The target was recombinase RecA from Capnocytophaga.

Target sequence: MSFTTQQRKELTALKGIGDVFVTRLEQMGLDSVDKLAEASVDFILSAGAAITKSTCYKNSPQARKAAEEAIYWATEKLKKENVT

Starting binder: MNAEQQVDALADDAIRKARGRKRDIENIEATRGMVKEAIRQTSSPRRKQTLVDPARSIMQAILNN

Predicted starting complex, target first:
């Protein structure tokens, strides 16, 4: 459904990721660690461009870096959650 | 219905809800194409099916923006 309060705090602590970006991830249906970990950067950027009705998202190095950081965070989260 | 057919049905429904708004229709069509290509590039039937929910969410977000 959506990221937990703790997960949202962790995401927004990442460099380049604010509340708006996390809301965008939720709008594109990438609203859990499992889903985010399986996403590609290009998918996130293209979906963001479609939702915002702007090409700026596709051409933004900042958005690309944010997407990369978010995917990495999710991948590492899954590793920790699956250890036990 | 297979995952591509489900995405097409979602896009058709979203286009009807766009009520002639050209910008929304263009972005729904772009989303349809992007998700269908991702489905084609995925070898696992289970993973293909997981792309339907994101398509639904993106199209709904386009309509709500």
């Amino acid at each position: 459904m959506s990221f937990t309060t703790q997960q949202r705090k962790e995401l927004t602590a990442l460099k380049g990721i604010g509340d708006v970006f996390v809301t965008r991830l939720e709008q594109m249906g990438l609203d859990s660690v499992d889903k985010l970990a399986e996403a590609s950067v290009d998918f996130i950027l293209s979906a963001g461009a479609a939702i915002t009705k702007s090409t700026c998202y596709k051409n933004s190095p900042q958005a690309r870096k944010a997407a990369e950081e978010a995917i990495y965070w999710a991948t590492e989260k899954l590793k920790k959650e699956n250890v036990t | 219905m297979n995952a591509e057919q489900q995405v097409d049905a979602l896009a058709d429904d979203a286009i009807r809800k766009a009520r002639g708004r050209k910008r929304d229709i263009e972005n729904i069509e772009a989303t349809r194409g992007m998700v269908k290509e991702a489905i084609r590039q995925t070898s696992s039937p289970r993973r293909k099916q997981t792309l339907v929910d994101p398509a639904r969410s993106i199209m709904q977000a386009i309509l709500n923006n």

All structures and binding outcomes described here were computed rather than measured.

## Trial 1: M34V+V35K

In the binder's second helix, M34 lay against target F43, S46 and A47, and V35 against F43. The predicted effect of M34V+V35K on binding, judged against the starting design, was a large reduction. No reliable complex emerged. A shorter side chain and a new charge probably covered the target's F43 ring poorly.

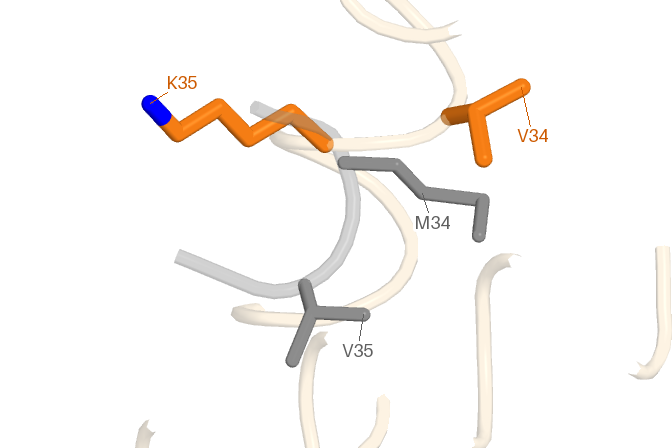
M34V+V35K, with the old binder overlaid on the new pose (old side chains gray, new orange) and no target residue, otherwise blue, near enough to draw. These views use one predicted model apiece and draw its polar contacts as dashes; the text follows the consensus of the predictions, so the two can differ.

## Trial 2: A61W+N65W

Binder A61, in the third helix, touched target I51, whose backbone accepted a hydrogen bond from the binder's terminal N65. A61W+N65W was predicted to make a far poorer binder than the incumbent, still the starting design. The pose was uncertain; two tryptophans may have been too bulky here.

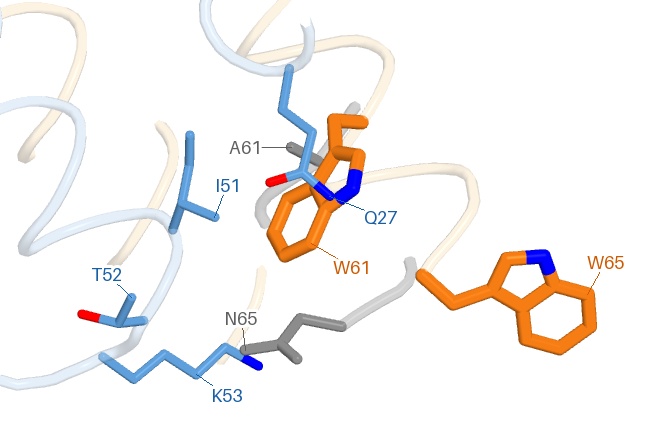
A61W+N65W beside target Q27, I51, T52 and K53.

## Trial 3: R23D+N27Y

On the binder's second helix, R23 touched target K53, and N27 touched A50 and K53. With R23D+N27Y introduced, predicted affinity held steady, and the incumbent stayed. Y27 kept both partners, D23 had no stable contact, and binder I58 lost target I51. The arginine's contact therefore seemed dispensable.

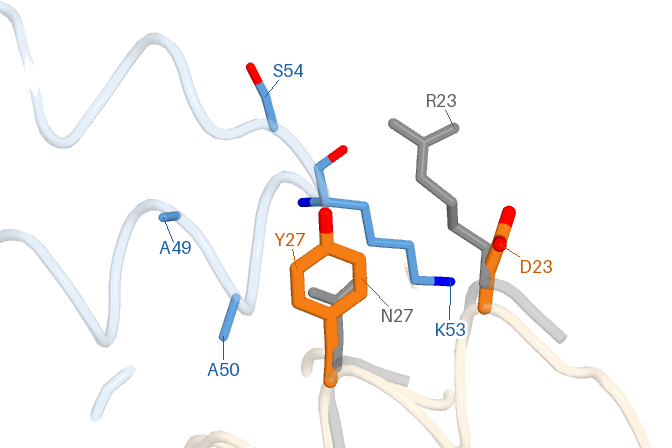
R23D+N27Y near target A49, A50, K53 and S54.

## Trial 4: S57Q+A61M

In the third helix, binder S57 rested on target M28, and A61 on target I51. The computed effect of S57Q+A61M on binding was a reduction. Q57 met target G29 instead, while M61 reached target Q27 as well as I51. Longer side chains may have fitted this stretch less well.

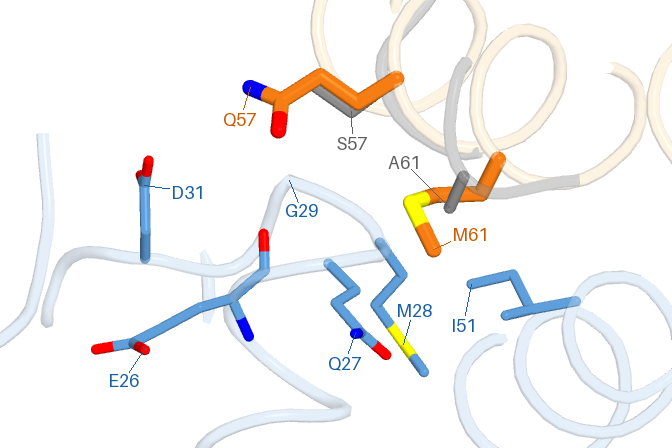
S57Q+A61M with target Q27, M28, G29 and I51.

## Trial 5: R23Y+I62H

Binder R23 touched target K53, while third-helix I62 sat against target A50 and made a backbone hydrogen bond to K53. R23Y+I62H gave what was expected to be a much poorer binder. It could not be placed confidently. Polar histidine possibly substituted badly for isoleucine against the alanine methyl group.

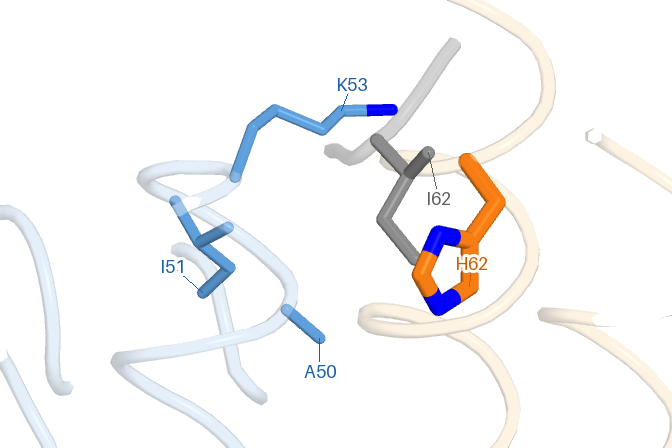
I62H beside target A50, I51 and K53.

## Trial 6: D24E+N27T

Binder D24 formed a salt bridge with target K53, beside N27's contacts with A50 and K53. With D24E+N27T introduced, predicted affinity fell sharply. No dependable pose remained. The charge was conserved, so glutamate's extra length or threonine's branching within the helix may have been responsible.

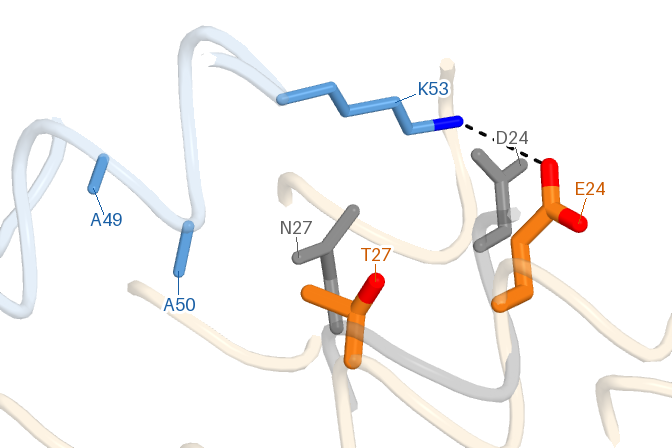
D24E+N27T near target A49, A50 and K53.

## Trial 7: I62T+N65H

Binder I62 and N65 held the chain's end against target A50, I51 and K53. The modelled effect of I62T+N65H on binding was a large reduction. The binder's placement became unclear, plausibly because both a hydrophobic contact and a hydrogen bond were disturbed.

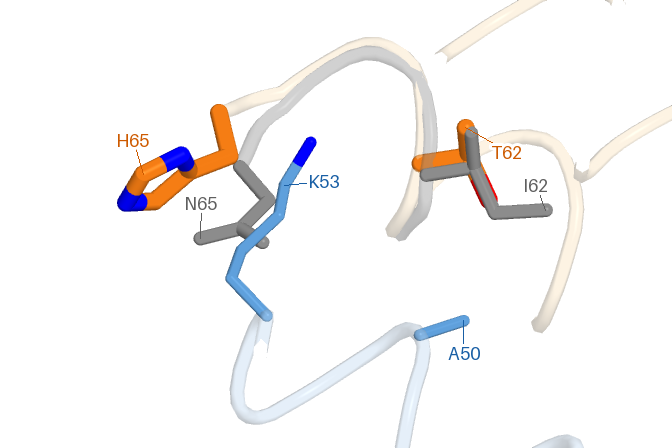
I62T+N65H near target A50 and K53, with the old binder overlaid on the new pose.

## Trial 8: R23H+N65H

Binder R23 leaned on target K53, and N65 hydrogen-bonded to the backbone of target I51. R23H+N65H was predicted to yield a poorer binder than the incumbent. H23 kept its contact, but H65 only grazed I51 and K53, suggesting that the missing hydrogen bond mattered.

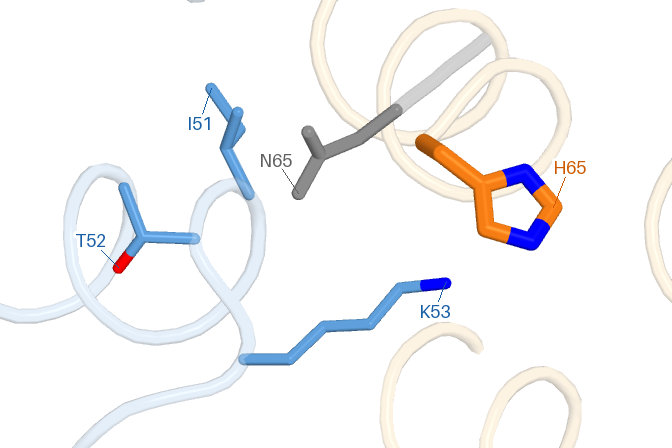
N65H beside target I51, T52 and K53.

## Trial 9: R23A+M34L

Binder R23 touched target K53, and M34 covered target F43, S46 and A47. With R23A+M34L introduced, predicted affinity rose, and this design became the incumbent. L34 kept methionine's partners, A23 only brushed K53, and binder S57 lost target M28. Leucine may have covered the patch with less flexibility, and alanine may have steadied the helix, but neither was tested alone.

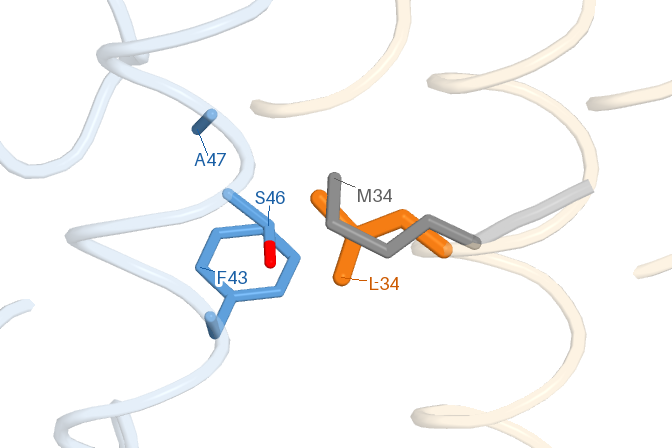
M34L against target F43, S46 and A47.

## Trial 10: L34Y+R47T

Binder L34 covered target F43, S46 and A47, while third-helix R47 formed a salt bridge with target E38. The predicted effect of L34Y+R47T on binding, judged against the new incumbent, was a large reduction. Y34 kept only S46, and T47 hydrogen-bonded to E38. Binder L51 and P54 gained target F43, while N27 lost target K53. Poorer hydrophobic coverage at position 34 and the lost charge pair could both have contributed.

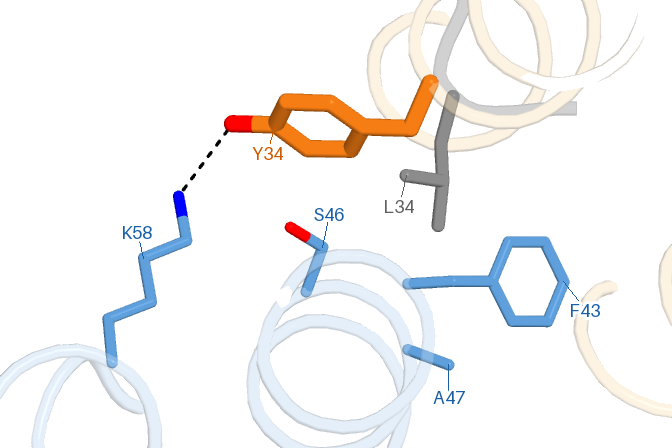
L34Y with target F43, S46, A47 and K58.

## Trial 11: E37S+P54I

Binder E37, in the second helix, had no lasting target contact, and P54, in the third, only skimmed target M28, G29, L30 and F43. E37S+P54I was predicted to make a far better binder, which became the incumbent.

I54 settled against target L30 and F43, while S37 still lacked a steady partner. Binder R46 gained a salt bridge to target E38, R47 a hydrogen bond to that residue's backbone, and T50 a contact with target K35. Replacing proline probably regularized the helix and filled a hydrophobic patch, although removing a negative charge may also have helped.

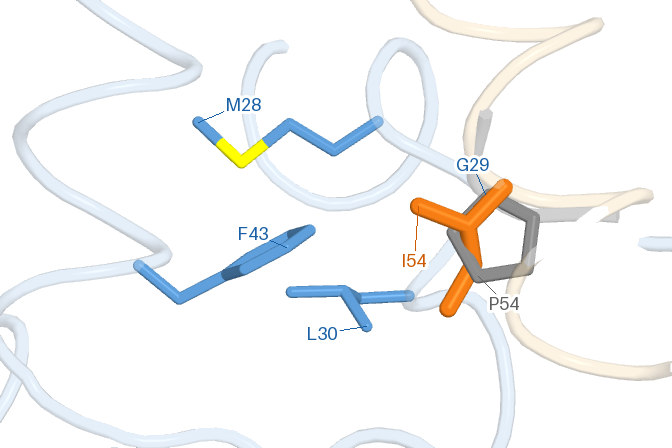
P54I among target M28, G29, L30 and F43.

## Trial 12: I54Q+I58F

Binder I54 touched target L30 and F43; one turn along, I58 nestled among target M28, F43, A47 and I51. With I54Q+I58F introduced, computed affinity fell steeply. No trustworthy pose resulted. This hydrophobic surface probably disfavored the polar amide, the larger ring, or both.

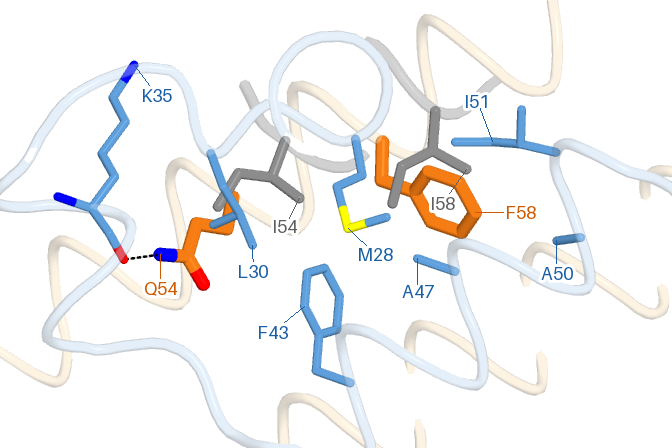
I54Q+I58F with target M28, L30, F43, A47 and I51.

## Trial 13: L51K+S57Q

In the incumbent's third helix, L51 lay on target F43, and S57 again touched target M28. The predicted effect of L51K+S57Q on binding was a reduction. K51 formed a salt bridge with target E38, but binder R46 lost its own bridge there and R47 its backbone hydrogen bond. Q57 shifted to target G29, and binder N27 lost target K53. The lysine may have competed with the arginines while giving up hydrophobic contact.

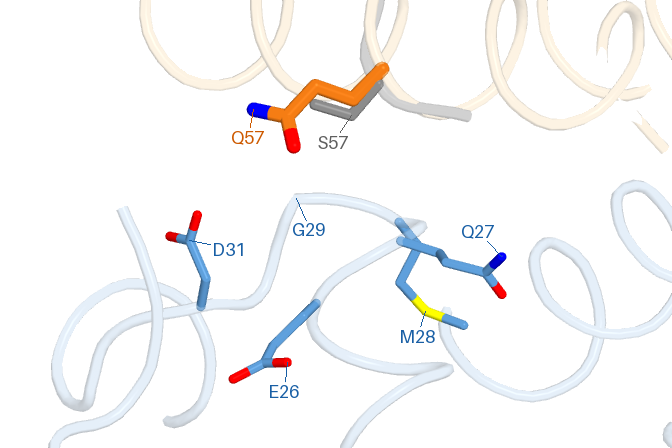
S57Q near target Q27, M28 and G29.

## Trial 14: I54F+A61T

Binder I54 rested on target L30 and F43, and A61 on target I51. I54F+A61T was expected to give a poorer binder than the incumbent. F54 added target G29 and K35, and T61 added a hydrogen bond to the backbone of target Q27. However, binder N27 lost target K53, and T50 lost target K35. The extra bulk perhaps displaced other parts of the interface.

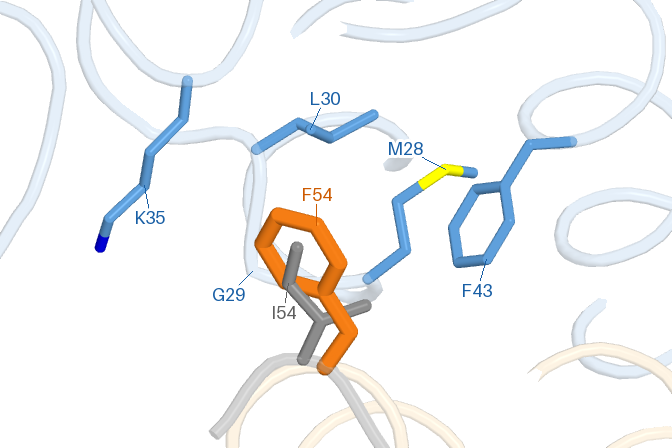
I54F among target G29, L30, K35 and F43.

## Trial 15: D24A+S57A

Binder D24 paired with target K53, and S57 touched target M28. With D24A+S57A introduced, predicted affinity dropped greatly. The modelled complex was unreliable. Removal of the salt bridge was a plausible cause, though it could not be separated from the loss of serine's hydroxyl.

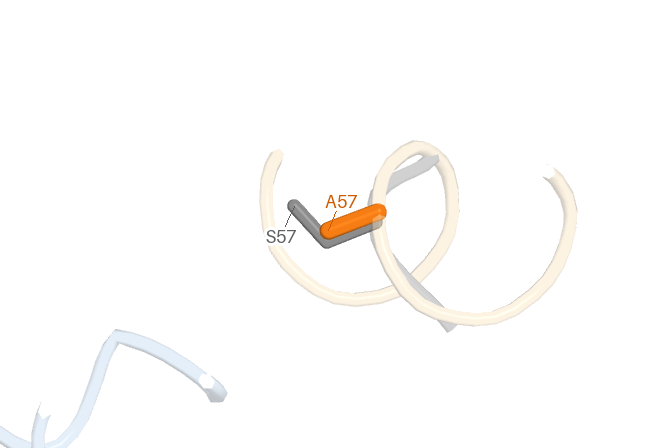
S57A, with the old binder overlaid on the new pose and no target residue near enough to draw.

## Trial 16: N27A+L34F

Binder N27 touched target A50 and K53, and L34 covered target F43, S46 and A47. N27A+L34F left predicted binding on par with the incumbent, which was retained. A27 kept only A50, F34 kept leucine's partners, and binder I58 lost target F43 and I51. The contacts did not explain why these losses cost so little.

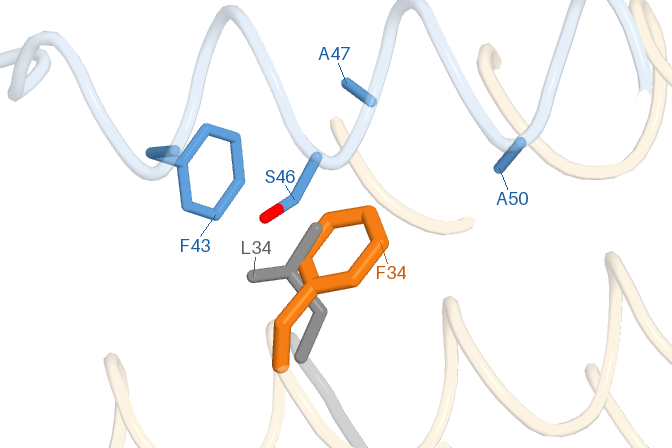
L34F against target F43, S46, A47 and A50.

## Trial 17: D24V+I58L

Binder D24 bridged to target K53, and I58 sat among target M28, F43, A47 and I51. The computed effect of D24V+I58L on binding was a large reduction. V24 scarcely reached K53, and L58 lost F43. Binder N27 traded K53 for a hydrogen bond to the backbone of target A50. At target E38, binder R46 lost its salt bridge and R47 its backbone bond. The missing charge and altered branching may together have unseated the binder.

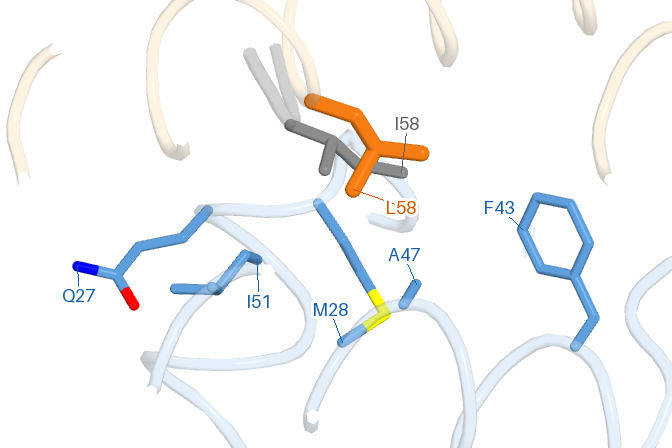
I58L among target M28, F43, A47 and I51.

## The best design and what the target wanted

The best design came from trial 11, carried R23A+M34L+E37S+P54I, and was predicted to bind far better than the start.

Final binder: MNAEQQVDALADDAIRKARGRKADIENIEATRGLVKSAIRQTSSPRRKQTLVDIARSIMQAILNN

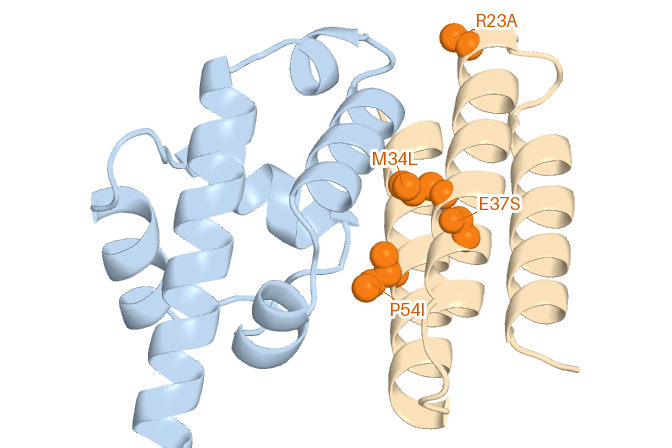
The final complex, with the target pale blue, the binder pale orange and the mutated side chains as orange spheres.

The predictions favored a hydrophobic center around target F43, built from binder L34, V35, A38, L51, I54 and I58. Isoleucine appeared to suit positions 54 and 58, and position 34 accepted leucine or phenylalanine. Polar anchors flanked this center: binder D24 paired with target K53, binder R46 and R47 with target E38, and binder N65 with the backbone of target I51. Small residues were favored at binder positions 57 and 61, and isoleucine at 62, while positions 23 and 27 tolerated some substitutions.

Because mutations came in pairs, these individual preferences remained inferences. The predictions argued against polar or charged residues in the center, replacing binder D24 or N65, and adding bulk along the third helix at 57 or 61, even when it brought new contacts.